# Designing a minibinder for a gamma-glutamylcyclotransferase AIG2-like protein

The target is a gamma-glutamylcyclotransferase AIG2-like domain-containing protein from Burkholderiaceae.

Target sequence: MGSEYEFSYFAYGSNMSVRRLVARLPSARVVATGVVTGYKLAFDKVSKDGSGKCDCEHTGVAGDRVYGVIFVVAGGERAALDRFEGVGTGYEPLMVRVETAAGGLYALTYVATKKQTGLRPYHWYKQHVLVGAREANLPEDYVRAINAVVSLEDPDSARTEKELRIYTAA

Starting binder: QREEIKEMLRFFKELYKGSTPKGRRRLLRQFLEELFELAKEHGIDSREFIEIILRVLLMIRKEE

Backbone model:
């Protein structure tokens, strides 16, 4: 009798883009959207490419919230997810309670362990976050705040083209 | 409240099994903090709290 282990994964950054995530984790499927209270979205995770990436920063402030998408992922893909998240090189796993329309549930997420103030995301990275946030119908003022984050043009134009190609003509 | 603790413990066990040693330490710390807050807020008596802790310790020993 094979066990069909699955786990809930809370994505709040570029992995909210379903097209992007499923390309990396074929078993991933959306089950809800939700919010984690006491955390704030930041773009302060240090990336090897010199840019800032998303972080779910614990603040303990009741009014602080991070919105995101809950995926269910097959247990066999946990190692791949850890690898894509860069466990050991700037992100760590964390268990969070996510509030959804159907109630709260526990999910795996990842938080930055390498942070720096003043970082800015590349435009293509911010686009992944915006696509995911819009697909999930996250609150409009939350999406607007993400859109307002100052982003940089990636000096590697080939990387920009490669990253954004997944959004051409569905 | 008892169902929330059961759900939290079940989820913790699965995440713990699939985690590296560094990840396990972080998950355990977070789990204990969450459990302590639940015990405070929801009036979990000392006996029940100790039983939950013992189950976690036994699970950790089994995974080591």
């Amino acid at each position: 009798m094979g066990s069909e282990y699955e786990f809930s994964y809370f994505a709040y950054g570029s992995n909210m883009s379903v097209r992007r995530l499923v390309a990396r984790l074929p078993s991933a499927r959306v089950v809800a959207t939700g919010v984690v209270t006491g955390y704030k979205l930041a773009f302060d995770k240090v990336s090897k490419d010199g840019s800032g990436k998303c972080d779910c920063e614990h603040t303990g402030v009741a009014g602080d919230r991070v919105y995101g998408v809950i995926f269910v992922v097959a247990g066999g893909e946990r190692a791949a997810l850890d690898r894509f998240e860069g466990v050991g090189t700037g992100y760590e796993p964390l268990m969070v309670r996510v509030e959804t329309a159907a109630g709260g549930l526990y999910a795996l997420t990842y938080v930055a362990t390498k942070k720096q103030t003043g970082l800015r995301p590349y435009h293509w990275y911010k686009q992944h976050v915006l696509v995911g946030a819009r697909e999930a119908n996250l609150p409009e003022d939350y999406v607007r705040a993400i859109n307002a984050v100052v982003s940089l043009e990636d000096p590697d134009s080939a990387r920009t083209e490669k990253e954004l190609r997944i959004y051409t003509a569905a | 409240q008892r169902e929330e603790i059961k759900e939290m413990l079940r989820f913790f066990k699965e995440l713990y099994k699939g985690s590296t040693p560094k990840g396990r330490r972080r998950l355990l710390r977070q789990f204990l903090e969450e459990l302590f807050e639940l015990a405070k807020e929801h009036g979990i008596d000392s006996r029940e709290f100790i039983e939950i802790i013992l189950r976690v310790l036994l699970m950790i020993r089994k995974e080591e």

Every structure and binding outcome described here is computed rather than measured.

## The binder's helices and the target strands at Met95 and Tyr106

What happens when the starting binder takes p.Glu7Arg, p.Phe11Ile, p.Lys22His and p.Arg26Lys?

Computed binding goes down, so the starting design remains the current lead. Its Phe11, on the first helix, lies against target Met95, Tyr106, Ala107 and Leu108, while its Arg26, on the second, forms a salt bridge with target Glu92. The variant has no reliable placement, so its contacts are unknown.

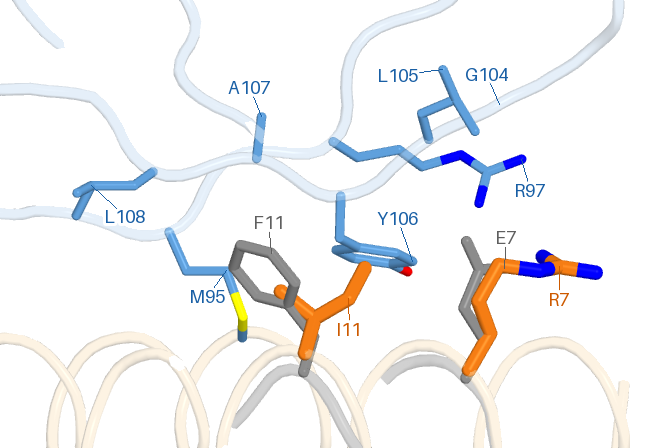
Binder replacements p.Phe11Ile and p.Glu7Arg, with old side chains in gray, new ones in orange, and target residues including Met95, Tyr106 and Leu108 in blue. Each close-up shows one of several predicted models, with close polar atoms joined by dashes; the text goes by what most predictions agree on, which may be fewer bonds.

How do p.Glu4Arg, p.Leu15Trp, p.Leu27Ile and p.Gln30Met fare?

They are expected to reduce affinity, and the binding position becomes uncertain. Binder Glu4 pairs with target Arg97, which an arginine might repel. Methionine cannot reproduce the hydrogen bond from binder Gln30 to the target Met95 backbone, and tryptophan may crowd the spot where binder Leu15 meets target Met95 and Leu108.

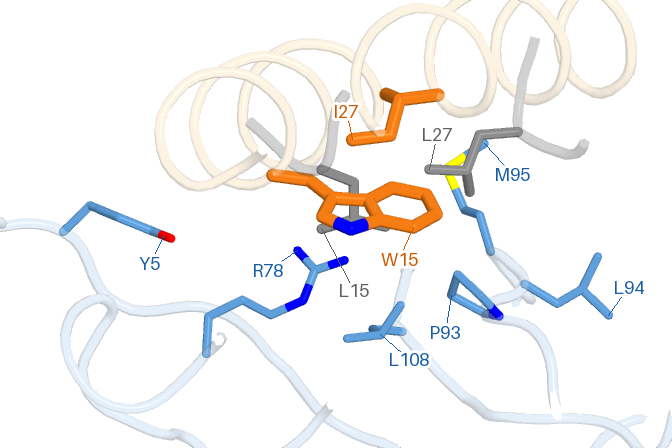
Replacements p.Leu15Trp and p.Leu27Ile with target Leu94, Met95 and Leu108.

What about p.Phe11Ser with p.Leu27Phe?

This pair is predicted to weaken binding. No dependable complex emerges, but serine is small and polar, and probably cannot cover the nonpolar surface beneath binder Phe11. Enlarging binder Leu27, which touches target Leu94, could also contribute.

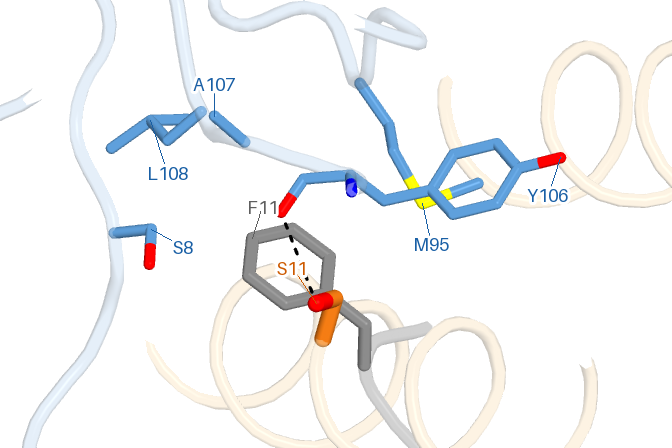
Replacement p.Phe11Ser with target Met95, Tyr106, Ala107 and Leu108.

What does p.Phe11Ser do alongside p.Glu4Tyr, p.Gln30Leu and p.Phe31Ile?

The modelled interface deteriorates, with no trustworthy arrangement to inspect. Besides its ring at position 11, the binder gives up the charge that pairs with target Arg97 and the amide that bonds to the target Met95 backbone. Any of these losses could matter.

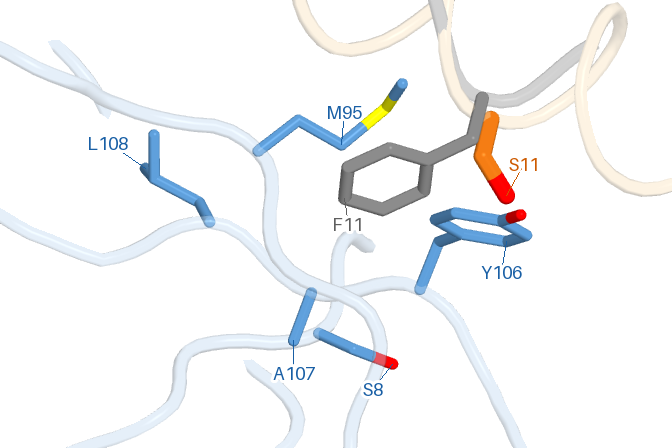
Replacement p.Phe11Ser with target Ser8, Met95 and Tyr106.

What follows from two tryptophans, p.Phe11Trp and p.Gly18Trp?

Computed binding drops, and the binder cannot be positioned with certainty. Its Gly18 only grazes target Arg78 and Asp82, while its Phe11 already rests on the target strands. A bulky indole may be hard to accommodate at either site.

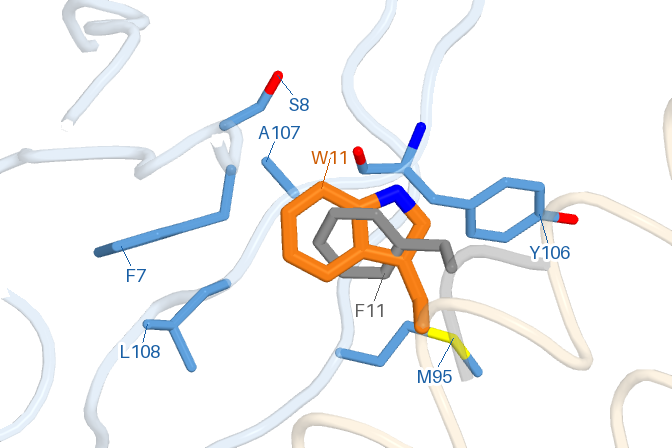
Replacement p.Phe11Trp with target Phe7, Met95, Tyr106 and Leu108.

How does the binder respond to p.Met8Phe, p.Phe11Leu, p.Lys22Gln and p.Leu38Glu?

This step is expected to reduce affinity. Binder Met8 and Phe11 share target Met95 and Tyr106. Moving the aromatic ring one helical turn may spoil that fit, although the variant's placement is too doubtful to show it.

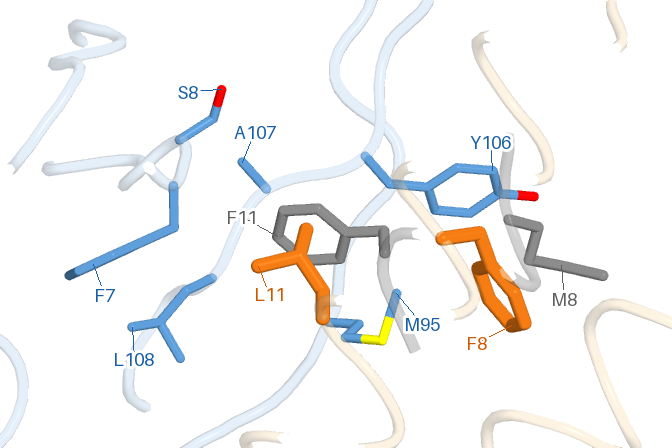
Replacements p.Phe11Leu and p.Met8Phe with target Met95, Tyr106 and Leu108.

What is the effect of p.Glu7Gln, p.Met8Gln, p.Arg26Leu and p.Leu38Val?

Binding is predicted to weaken. Leucine cannot keep the salt bridge from binder Arg26 to target Glu92, and binder position 8 turns polar where it meets target Met95 and Tyr106. Both are plausible costs, but there is no reliable structure to check.

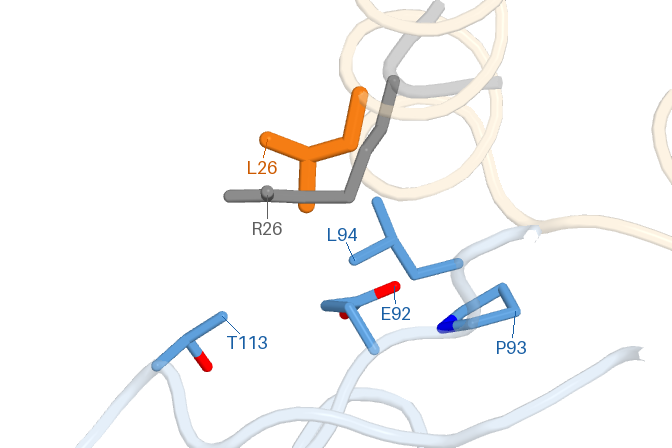
Replacement p.Arg26Leu with target Glu92, Pro93 and Leu94.

## The surface around target Pro93 and Met95

What comes of p.Glu14Asn with p.Gly23Leu?

Computed binding goes up, and both replacements enter the current lead. Binder Gly23 has no lasting target contact, whereas Leu23 reaches target Val87 and Pro93, plausibly burying more nonpolar surface. Binder Asn14 keeps the glutamate's contact with target Tyr5 and adds a hydrogen bond to it through its own backbone. The two contributions cannot be separated.

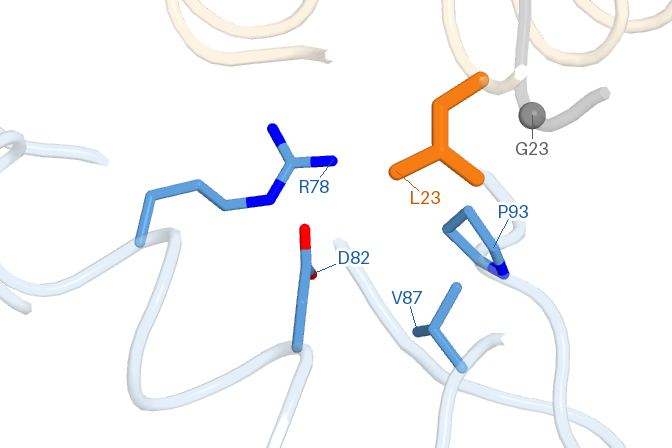
Replacement p.Gly23Leu with target Arg78, Asp82, Val87 and Pro93.

How do p.Phe11Trp and p.Phe31Lys behave in this setting?

The modelled interface deteriorates sharply, and neither is kept. Binder Phe11 and Phe31 both touch target Met95 in the current lead. The variant finds no convincing position, perhaps because it brings extra bulk and a charge to one nonpolar patch.

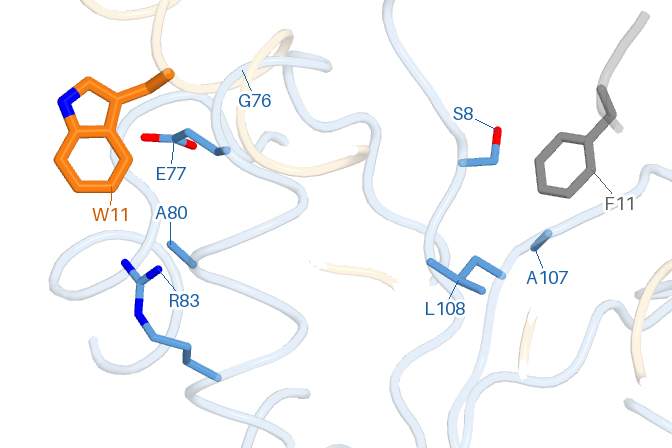
Replacement p.Phe11Trp, overlaid on the earlier design's pose, with target Ser8, Ala107 and Leu108.

Where do p.Arg26Tyr and p.Gln30Leu take the design?

Computed binding stays about level, so the current lead stands. Binder Tyr26 trades the salt bridge with target Glu92 for a hydrogen bond, and also bonds to the target Pro93 backbone. Binder Leu30 loses the glutamine's bond to that same backbone and makes little contact. The gains and losses may cancel.

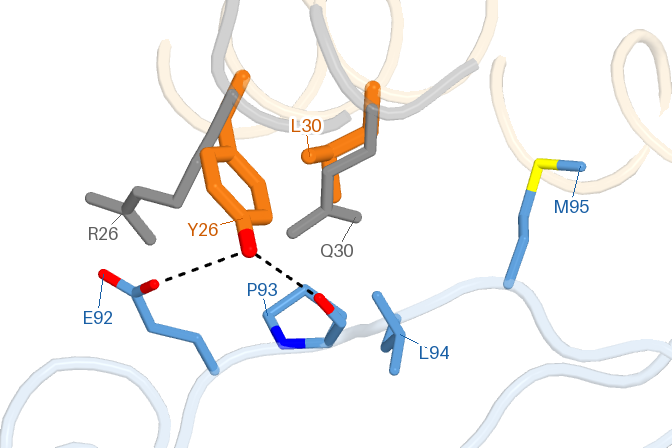
Replacements p.Arg26Tyr and p.Gln30Leu with target Glu92, Pro93, Leu94 and Met95.

What do two leucines, p.Met8Leu and p.Glu34Leu, bring?

They are expected to enhance affinity, and both are carried forward. Binder Leu8 keeps the contact with target Tyr106 but leaves target Met95, which binder Leu34 now covers where glutamate made no stable contact. A nonpolar neighbor probably suits that methionine. Contacts also shift elsewhere: binder Asn14 bonds to the target Glu6 backbone, and binder Leu15 reaches target Phe7.

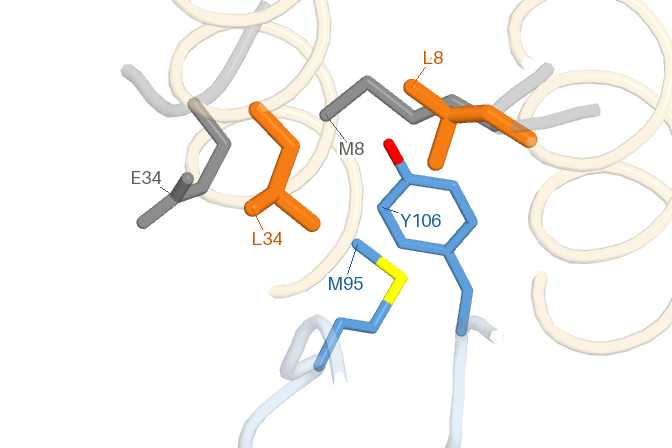
Replacements p.Met8Leu and p.Glu34Leu with target Met95 and Tyr106.

## The first helix and loop beside target Tyr5, Phe7 and Arg78

What happens with p.Glu7Phe and p.Leu15Glu?

Computed binding falls steeply, and the complex is no longer well defined. Binder Leu15 sits among target Phe7, Met95 and Leu108, where burying a carboxylate is likely to be costly. Binder Glu7 only skims target Gly104, though its replacement may share the blame.

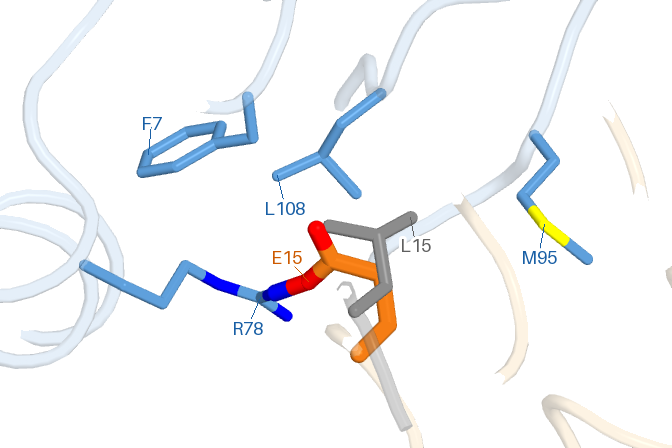
Replacement p.Leu15Glu with target Phe7, Arg78, Met95 and Leu108.

How do p.Glu7Tyr, p.Asn14Trp, p.Gly18Tyr and p.Arg26Gln work out?

They are predicted to weaken binding greatly. Binder Tyr7 gains target Leu105 and Tyr106, and binder Tyr18 meets target Gly2 and Tyr5. However, binder position 14 loses its bond to the target Glu6 backbone, and the salt bridge to target Glu92 becomes a hydrogen bond. These contacts do not readily explain so large a loss.

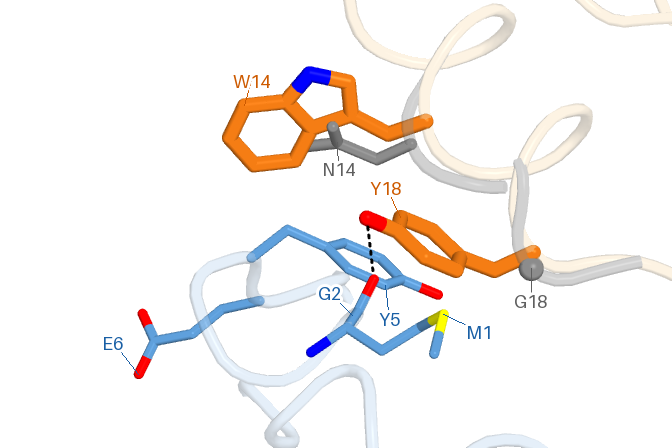
Replacements p.Asn14Trp and p.Gly18Tyr with target Gly2, Tyr5 and Glu6.

What about p.Phe11Tyr together with p.Leu34Phe?

A large reduction in affinity is expected. Binder Tyr11 bonds to the backbone of target Ser8 and Leu108 but loses the phenylalanine's packing against target Met95 and Leu108. Binder Phe34 extends the leucine's contact with target Met95 to Val96 and Tyr106, while binder Asn14 loses its bond to target Glu6. The new contacts may come at the price of a disturbed fit.

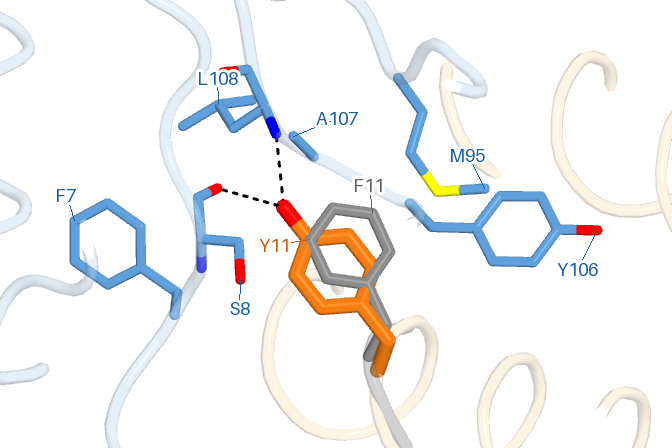
Replacement p.Phe11Tyr with target Phe7, Ser8, Met95 and Leu108.

What results from p.Glu7Leu, p.Leu8Ala, p.Ser19Gln and p.Glu41Gln?

The modelled interface deteriorates severely, leaving no credible placement. Ser19, in the binder's loop, hydrogen-bonds to target Arg78, and glutamine may be too long to do the same. Alanine also offers target Tyr106 less surface than binder Leu8 does.

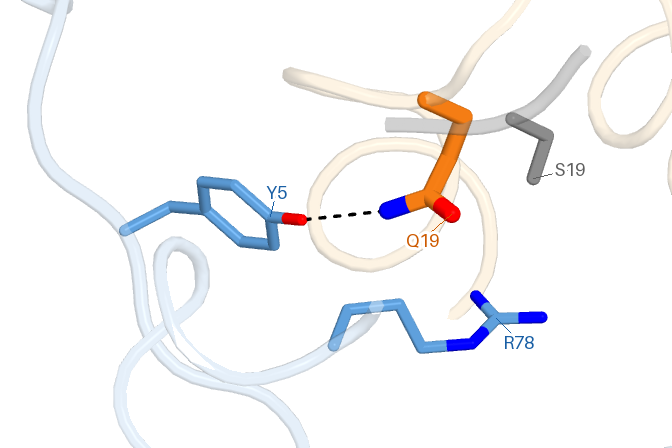
Replacement p.Ser19Gln with target Tyr5 and Arg78.

How does the pair p.Leu15Tyr and p.Leu23Thr fare?

Computed binding goes far down. Binder Tyr15 still touches target Met95 and Leu108, but leaves target Phe7 and leans on Arg78 and Pro93. Binder Thr23 keeps the contact with target Pro93. Binder Asn14 and Gln30 each lose a bond to the target backbone, suggesting that the helices sit differently.

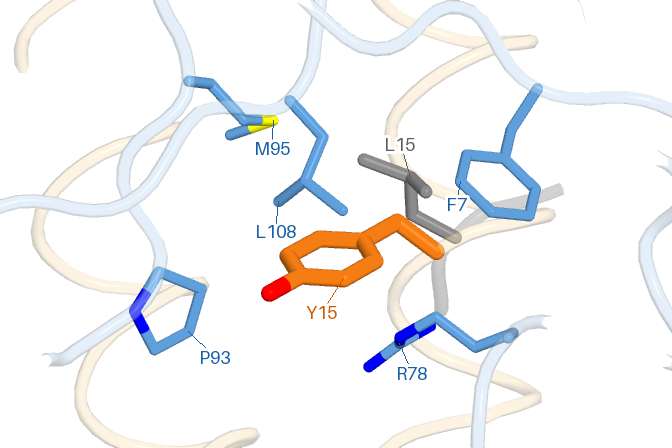
Replacement p.Leu15Tyr with target Phe7, Arg78, Pro93 and Met95.

## Both helices along target Glu92, Met95 and Tyr106

What do p.Leu8Phe and p.Arg26Gln do?

Predicted affinity hardly changes, and the pair is not adopted. Binder Phe8 rests on target Tyr106 as leucine does. Binder Gln26 exchanges the salt bridge with target Glu92 for a hydrogen bond and touches target Pro93, so a positive charge here seems dispensable.

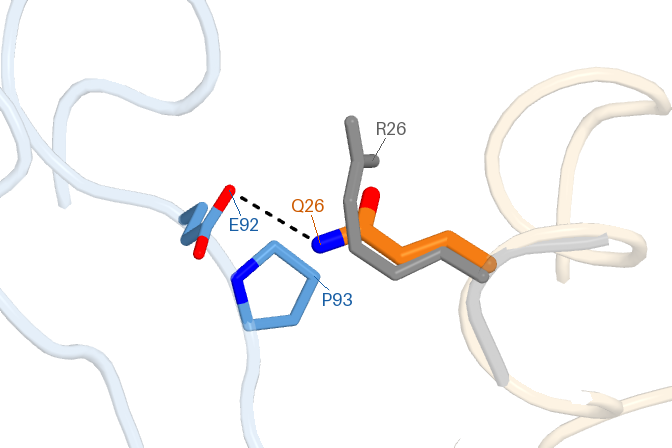
Replacement p.Arg26Gln with target Glu92 and Pro93.

What if the binder takes p.Leu8His and p.Leu34Thr?

This step is predicted to weaken binding. Binder His8 still meets target Tyr106, but binder Thr34 loses the leucine's contact with target Met95, and binder Asn14 loses its bond to target Glu6. A new salt bridge from binder Glu7 to target Arg97 apparently does not compensate.

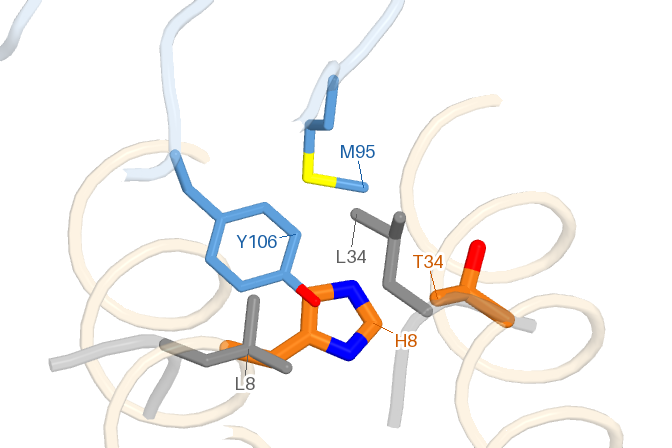
Replacements p.Leu8His and p.Leu34Thr with target Met95 and Tyr106.

What is the effect of p.Glu4Asp, p.Lys13Glu, p.Leu15Ile and p.Leu27Ile?

The modelled interface improves, and all four join the current lead. Binder Ile15 keeps the leucine's partners, while binder Ile27 adds target Pro93 to its contact with Met95. Binder Asp4 gives up the salt bridge with target Arg97, and binder position 13 has no stable target contact before or after. The isoleucines may fit more snugly, but no replacement is tested alone.

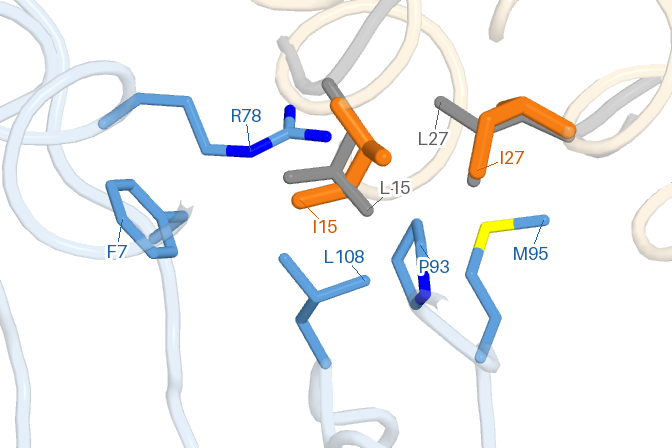
Replacements p.Leu15Ile and p.Leu27Ile with target Phe7, Pro93, Met95 and Leu108.

## The whole interface

The best design carries p.Glu4Asp, p.Met8Leu, p.Lys13Glu, p.Glu14Asn, p.Leu15Ile, p.Gly23Leu, p.Leu27Ile and p.Glu34Leu. Its computed binding is far above that of the starting binder, and its interface is predicted with confidence.

Final binder: QREDIKELLRFFENIYKGSTPKLRRRILRQFLELLFELAKEHGIDSREFIEIILRVLLMIRKEE

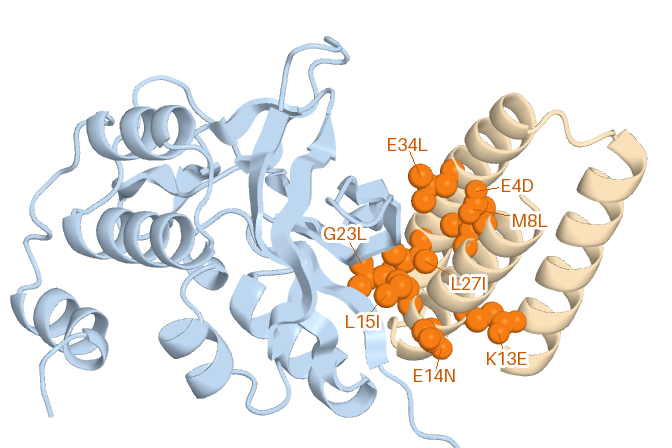
The final complex, with the target in pale blue, the binder in pale orange and side chains that differ from the start as orange spheres.

What does this target want from a binder?

The predictions favor nonpolar cover over target Pro93, Met95, Tyr106 and Leu108. On the binder's first helix, that means phenylalanine at 11, isoleucine or leucine at 15, and leucine or phenylalanine at 8. On its second helix, they favor Leu23, Ile27 and Leu34, which extend the cover from target Val87 to Tyr106.

Around this patch, the models favor hydrogen bonds: binder Asn14 to the target Glu6 backbone, binder Ser19 to target Arg78, and binder Gln30 to the backbone of target Pro93 and Met95. Binder position 26 appears to suit a polar partner for target Glu92, whether arginine, glutamine or tyrosine.

Every step that replaces binder Phe11 lowers computed binding. The predictions also disfavor charged or aromatic residues at binder position 15, polar or very small ones at 8, and large rings at 18. Because each replacement comes with others, these preferences remain inferences from combinations.